# Redesigning a minibinder against a Macrococcus DUF2691 protein

Our target is a DUF2691 family protein from Macrococcus.

Target sequence: MKWEVISMQGFILNEKGYVTFPYEILKHIEPYVKSLKWKVRCVEHNNPDNESFPLNEPHDYFLDGEQLFSLLQQYAHVQWIWGVLSGFPRELSWQEIKGKSNCYDITVDQPYLQNGLCHIEPQAVFELIALDSSETYVLIDDDAIISSLSSHFPHAERLESEFKKR

Starting minibinder: MDYENTNPEPTEQDRKDAKLMLRAAKRRARSGRPAREPLDSEGYRDVKLYVVEVTDDDGKRYLVNRIVAINEKGYQVILGLEMTPLD

Computed backbone of the complex, before any changes:
């Protein structure tokens, strides 16, 4: 049996005109998004005229990948100011996901900036984090997805991974 | 530099929008993130400044400044967001 090293990558996406529009990022990996289970938390958005937009503070939402993708597509024009999408492997039960789900505050709980590359949700394999309507962080475990998003966003800045034992 | 208010008489929607933006700006303040300079307006159209007084749920007053524009897809984008306490 081969030993495989699982590597995670982090990107900062701040391209002019499409910053913090989750659909404009996730549309490039639609089958992958649909293959996961999702937690949505901390959403605040810039389209109050769209009162029907269902993802809002202070609620946590747990959605199948098809539900999430359809919703993001329907509201593609809605800019997120803040928000976190956490994608979990489909083989995890909702009970496992909810039982270990973090009750964090995005303003102070930013482990991907403080502790090196790591997820906000320990069980997540993909996370998208919209910050202050100005940048989007994407944390990715799957190599094929890393490659796909790198090719669509060639100017994305990389997060540094620091793994040191003292 | 401050902008002059392009909407001297805020609509009810302007006040609703500003109240939602106040919540988002308070989140930035709690985060300890430095104030971010407004995004460059080049390449956007219909750049507008909204200046609206808002009272939060605790009765505290703020002046909320929001710079918005339209991107090439016709989506509204925030280029800048600032709150200033009035109390």
């Amino acid at each position: 049996m081969k030993w495989e090293v699982i590597s995670m990558q982090g990107f900062i996406l701040n391209e002019k005109g499409y910053v913090t529009f989750p659909y404009e990022i996730l549309k490039h990996i639609e089958p992958y998004v649909k293959s996961l289970k999702w937690k949505v938390r901390c959403v605040e958005h810039n389209n109050p005229d769209n009162e029907s937009f269902p993802l809002n503070e202070p609620h946590d939402y747990f959605l199948d990948g098809e539900q999430l993708f359809s919703l993001l597509q329907q509201y593609a024009h809605v800019q997120w100011i803040w928000g976190v999408l956490s994608g979990f492997p489909r083989e995890l039960s909702w009970q496992e996901i909810k039982g270990k789900s973090n009750c964090y505050d995005i303003t102070v709980d930013q482990p991907y900036l403080q502790n090196g590359l790591c997820h906000i949700e320990p069980q997540a394999v993909f996370e998208l984090i919209a910050l202050d309507s100005s940048e989007t962080y994407v944390l990715i475990d799957d190599d094929a997805i890393i490659s796909s998003l790198s090719s669509h966003f060639p100017h994305a800045e990389r997060l540094e991974s620091e793994f040191k034992k003292r | 530099m401050d902008y002059e208010n392009t909407n001297p008489e805020p609509t009810e929607q302007d006040r609703k929008d500003a109240k939602l933006m106040l919540r988002a700006a308070k989140r930035r303040a709690r985060s300890g993130r430095p104030a971010r300079e407004p995004l460059d307006s080049e390449g956007y159209r219909d750049v507008k400044l909204y200046v609206v007084e808002v009272t939060d749920d605790d009765g505290k007053r703020y002046l909320v400044n929001r710079i918005v524009a339209i991107n090439e897809k016709g989506y509204q984008v925030i280029l800048g967001l600032e709150m200033t306490p009035l109390d």

Every structure and outcome here is a computed prediction, untested by experiment.

## 1. K73→T

We begin in a binder loop with K73→T. The lysine touches target Y18 and forms a salt bridge with E24, but also lies near the target's positively charged K27.

The variant ranks far lower than the start. Threonine only grazes target E24, and binder A24 loses its backbone hydrogen bonds. The salt bridge probably outweighs any repulsion, and K73 stays.

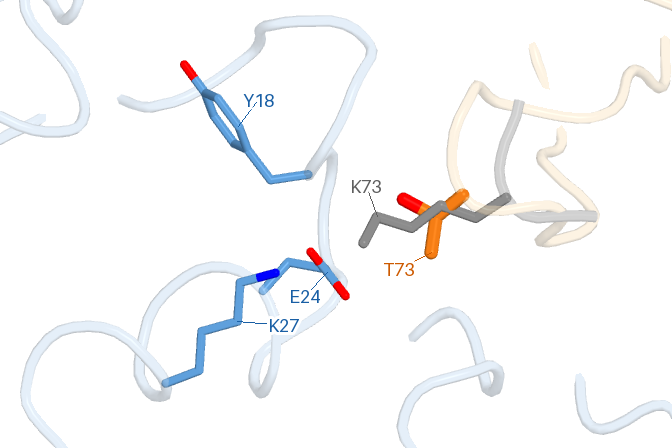
K73→T, with the old side chain gray, the new one orange, and target Y18, E24 and K27 blue. Throughout, dashed lines are the polar contacts of just the one model drawn; the discussion ignores those that don't recur across predictions.

## 2. Y44→F

Y44→F removes the hydroxyl from a loop tyrosine that rests against target K16 and G17 and hydrogen-bonds to the G17 backbone.

This comes out ahead in the prediction and becomes the current lead. Phenylalanine keeps both packing contacts without the hydrogen bond, suggesting that the ring is what matters here.

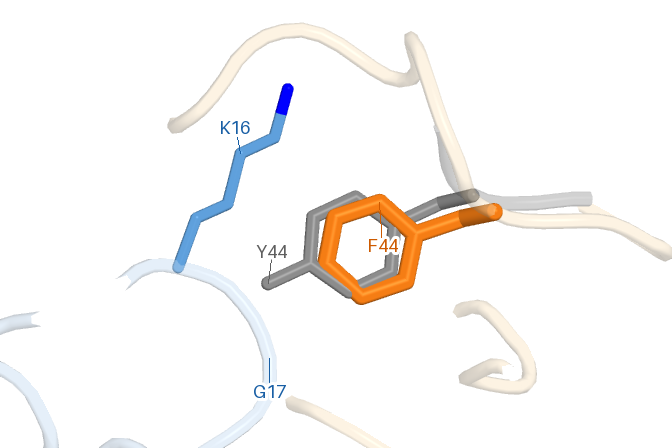
Y44→F beside target K16 and G17.

## 3. R33→V

Next, R33→V replaces a loop arginine that lies against target W82 and pairs with D132.

The result is a poorer predicted binder than the current lead. Valine merely brushes target Q110, and presumably lacks both the reach and the charge for this acidic patch.

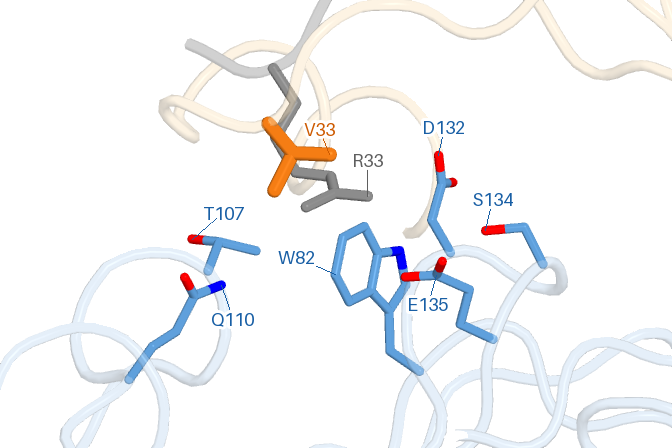
R33→V with target W82, Q110, D132 and E135.

## 4. E82→D

E82→D shortens an acidic side chain in the binder's third strand, where it has no lasting contact with the target.

The design ranks higher, so we carry this substitution forward. Aspartate makes no consistent contact either, leaving the gain unexplained.

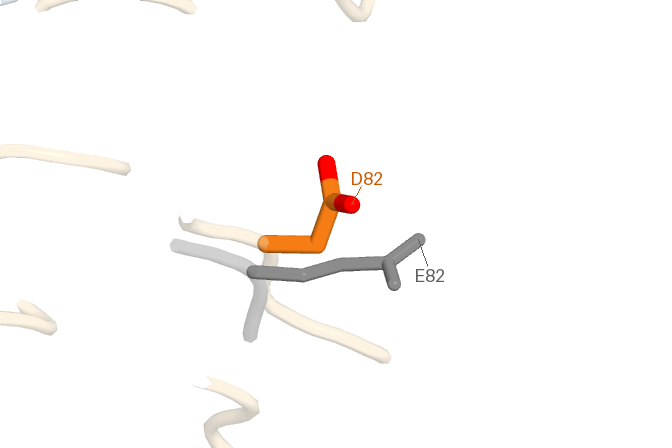
E82→D, with no target residue near enough to show.

## 5. M21→E/S31→N/R33→V

Now take M21→E/S31→N/R33→V. On the binder's helix, M21 touches target I81 and S31 touches target T107. In the current lead, binder R33 meets target W82, L131 and E135.

This combination falls far behind in the prediction, with no reliable placement on the target. R33→V already hurts alone, and a charge beside the target's hydrophobic I81 may add to the cost.

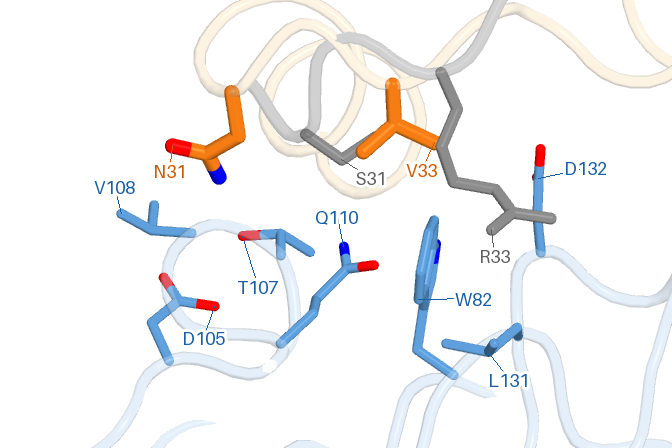
S31→N/R33→V, overlaid on the earlier design's pose, near target W82, T107 and D132.

## 6. D2→K/A25→L/L49→K

D2→K/A25→L/L49→K changes a loop, the helix and the first strand, respectively. None of the old residues consistently touches the target.

The trio is predicted to bind more tightly and gives us a new current lead. The new residues also lack stable target contacts, but binder R33 gains a hydrogen bond to target S134, and binder Q76 settles against target P48. The benefit may be indirect, and we cannot credit any single substitution.

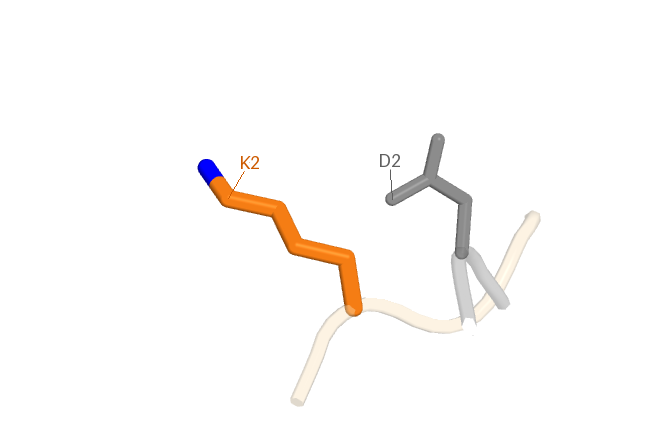
D2→K, with no target residue close enough to draw.

## 7. M21→F/R23→P/F44→Y

With M21→F/R23→P/F44→Y, we alter two helix residues: M21, against target I81, and R23, salt-bridged to target E44. The loop ring on target K16 and G17 also reverts to tyrosine.

Predicted binding is much weaker. Binder F21 reaches target N46 as well as I81, but proline loses the salt bridge and tyrosine retains only target K16. Proline, which lacks a backbone amide hydrogen, may disturb the helix, although the reversion also undoes an earlier gain.

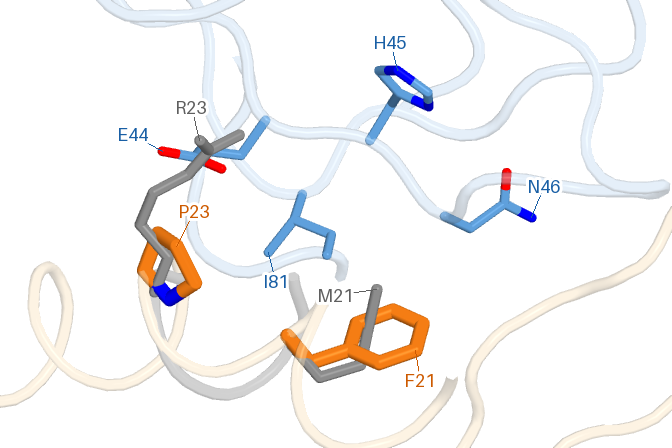
M21→F/R23→P near target E44, N46 and I81.

## 8. D17→L

D17→L puts a hydrophobic side chain in place of a helix aspartate that has no regular partner on the target.

The ranking is essentially unchanged, and the current lead stays. Leucine just skims target N47, probably burying too little surface to matter.

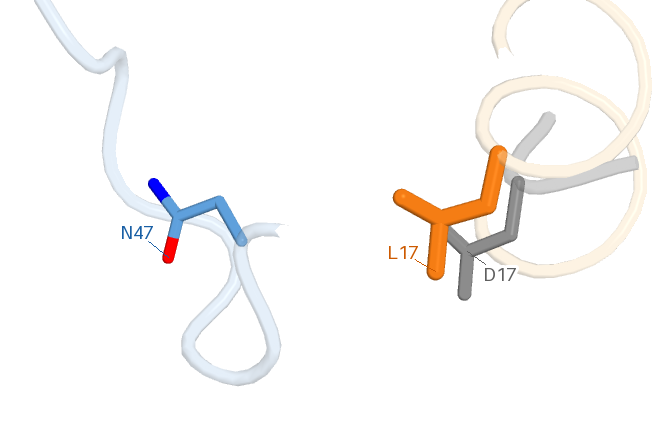
D17→L beside target N47.

## 9. M21→N

M21→N exchanges the helix methionine resting on target I81 for a shorter, polar residue.

The variant ranks lower. Asparagine makes only glancing contact with target H45, N46 and I81, while binder Y75 loses its hold on target E24. Poorer hydrophobic packing on the target's isoleucine is a likely reason.

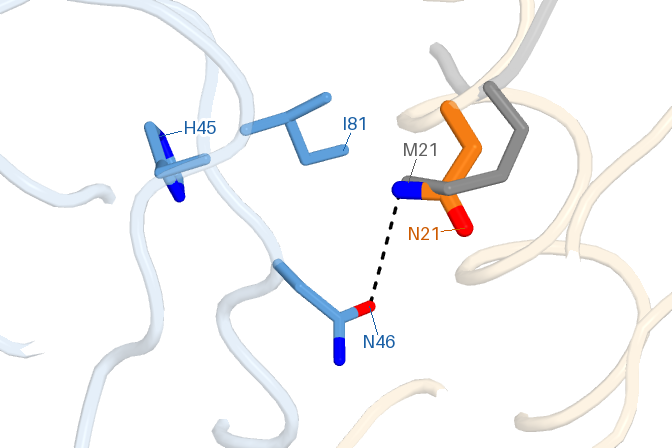
M21→N with target H45, N46 and I81.

## 10. R28→N

Farther along the helix, R28→N replaces an arginine salt-bridged to target D132.

This one is predicted to bind more weakly. Asparagine hydrogen-bonds to target W82 and D132, but the charge pair disappears, as do the backbone hydrogen bonds of binder A24. The new neutral bonds apparently cannot compensate.

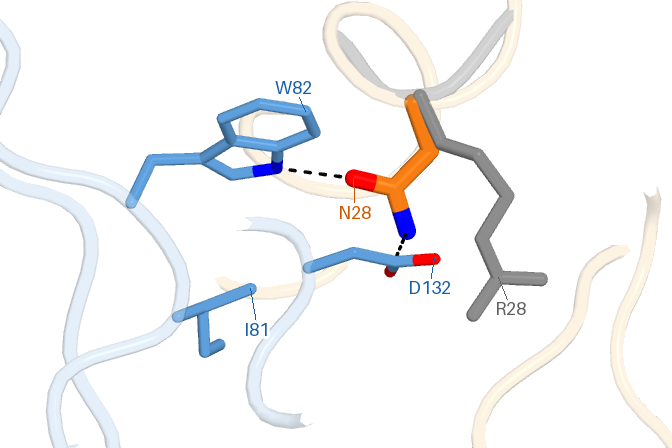
R28→N near target I81, W82 and D132.

## 11. M21→Y

We return to the helix methionine against target I81, this time with M21→Y.

The prediction comes out about level, so methionine stays. Tyrosine packs against target I81 and N46, and hydrogen-bonds to N46 and the N47 backbone. Compared with asparagine, it suggests that sufficient nonpolar bulk matters here, while extra hydrogen bonds add little.

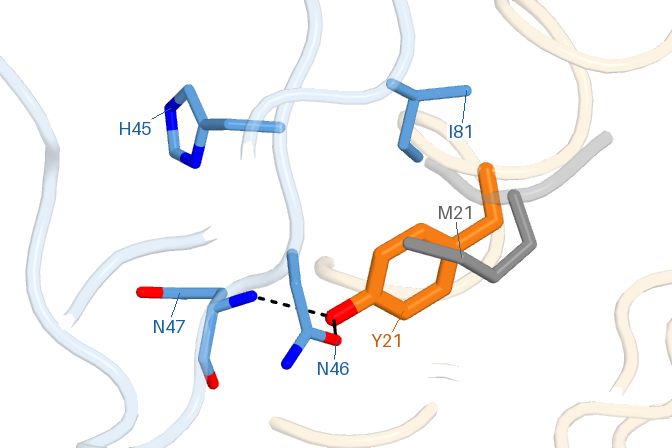
M21→Y with target N46, N47 and I81.

## 12. R28→I

R28→I puts a branched hydrocarbon in place of the helix arginine paired with target D132.

We get a poorer predicted binder. Isoleucine lies against target W82 and D132, but the salt bridge and binder A24's backbone bonds vanish again. With polar and hydrophobic replacements both behind, arginine's charge and length look important.

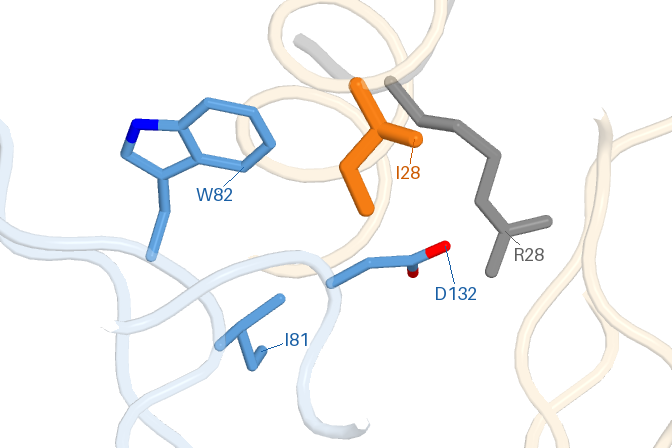
R28→I beside target I81, W82 and D132.

## 13. S31→N

Here is S31→N alone, enlarging the helix residue that touches target T107.

It ranks about the same and is not kept. Asparagine preserves that contact and adds target W82, to no evident benefit. This tolerance suggests that trial 5 suffers from its other substitutions, or from the combination.

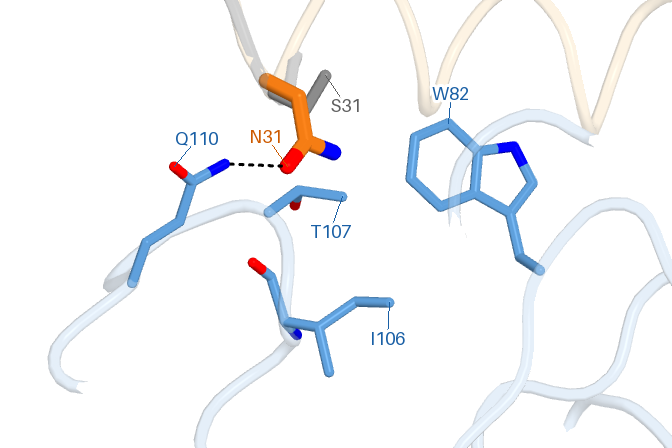
S31→N near target W82 and T107.

## 14. R27→L/R30→Q/V77→N

Consider R27→L/R30→Q/V77→N. On the binder's helix, R27 forms salt bridges with target E44, E57 and D105 and touches W82 and T107. Binder R30 only brushes that threonine, while V77, in the third strand, rests on target F21.

The set comes out behind in the prediction. Leucine packs against target E44, W82 and T107 without salt bridges, glutamine remains peripheral, and asparagine meets target G17 and F21. Lost charge pairing is a plausible cause, but so is a polar amide against an aromatic ring.

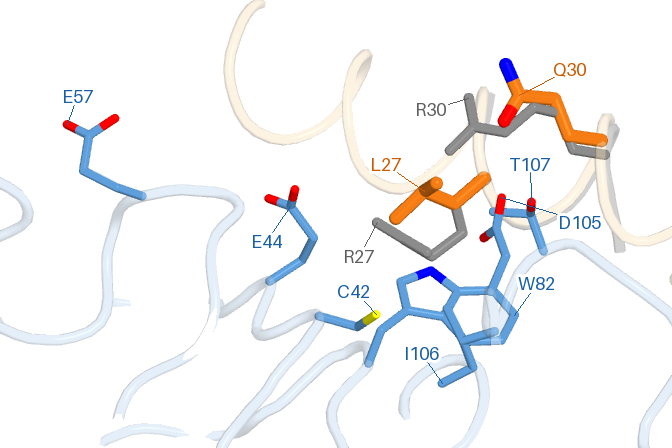
R27→L/R30→Q among target E44, E57, W82, D105 and T107.

## 15. R28→H/R30→N/R33→D

R28→H/R30→N/R33→D replaces the helix arginines that pair with target D132 and graze T107, plus the loop arginine contacting target W82, D132, S134 and E135.

This is a much poorer predicted binder. Histidine finds target W82 and the T107 backbone, asparagine skims target V108, and aspartate has no stable partner. Removing positive charges and adding a negative one probably suits this acidic surface badly, though we cannot separate the effects.

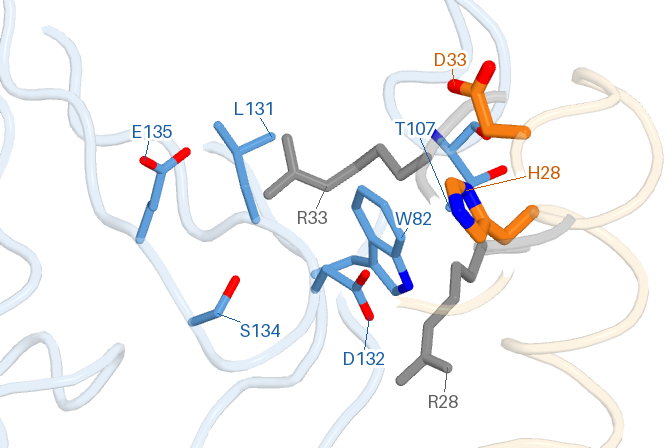
R28→H/R33→D with target W82, T107, D132 and E135.

## 16. Q13→H

Early in the helix, Q13→H replaces a glutamine that touches and hydrogen-bonds to target N50.

Predicted binding hardly changes, and glutamine stays. Histidine has only light contact with target P48 and N50, so the hydrogen bond seems dispensable.

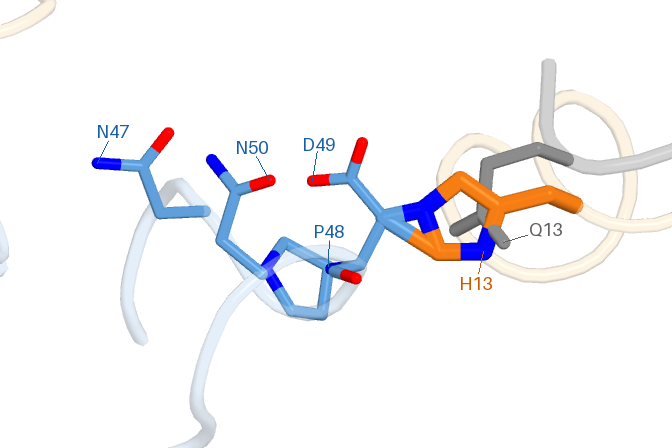
Q13→H near target P48 and N50.

## 17. A24→K/R30→H/D40→Q

Now comes A24→K/R30→H/D40→Q. Helix residue A24 sits against target E44 and I81, its backbone hydrogen-bonded to E44 and W82. Binder R30 grazes target T107, and loop residue D40 holds target K16 through a salt bridge and a backbone hydrogen bond.

The variant ranks far lower. Lysine keeps only the packing against target E44, histidine and glutamine have no lasting contacts, and binder R27 and R33 both leave target W82. Lysine may crowd a tight site, though losing the grip on target K16 could also contribute.

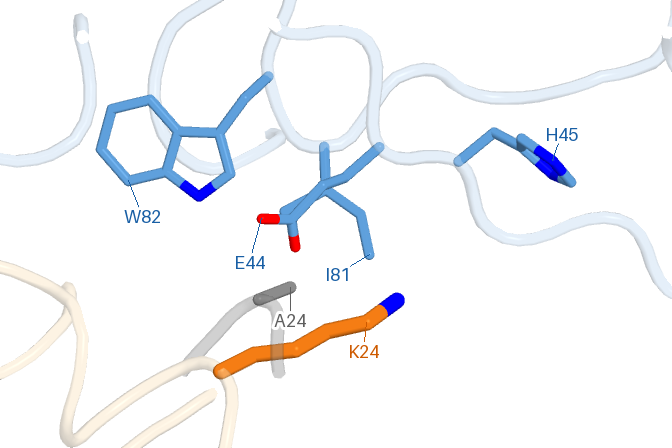
A24→K beside target E44, I81 and W82.

## The best design and what the target wants

The best design comes from trial 6. It carries D2→K/A25→L/Y44→F/L49→K/E82→D and ranks far higher than the start, with a confidently predicted interface.

Final sequence: MKYENTNPEPTEQDRKDAKLMLRALKRRARSGRPAREPLDSEGFRDVKKYVVEVTDDDGKRYLVNRIVAINEKGYQVILGLDMTPLD

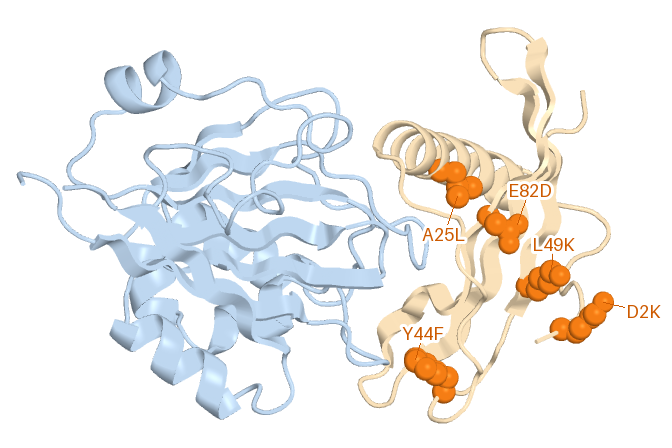
The final complex, with the target pale blue, the binder pale orange and side chains that differ from the start as orange spheres.

So what do the predictions favor? First, long, positive side chains facing the target's acids: binder R28 at target D132, binder R33 near target W82 and E135, and binder K73 at target E24. Single substitutions support each of these. The salt bridges of binder R23, R27 and D40 also look worth keeping, though that evidence comes only from combinations.

Second, they favor nonpolar packing: methionine or tyrosine at binder position 21 against target I81, and phenylalanine at 44 against target K16 and G17. Binder position 24 probably needs to stay small, and 77 hydrophobic. Binder Y75 and I78 also pack at the interface but remain untested. Positions 13, 17 and 31 tolerate the substitutions tried, while positions without direct contacts can bring gains.

Above all, the predictions favor leaving the charge pairs intact. Avoid trading those arginines and the lysine for short neutral or acidic residues, avoid a small polar residue at binder position 21, and be wary of proline in the helix.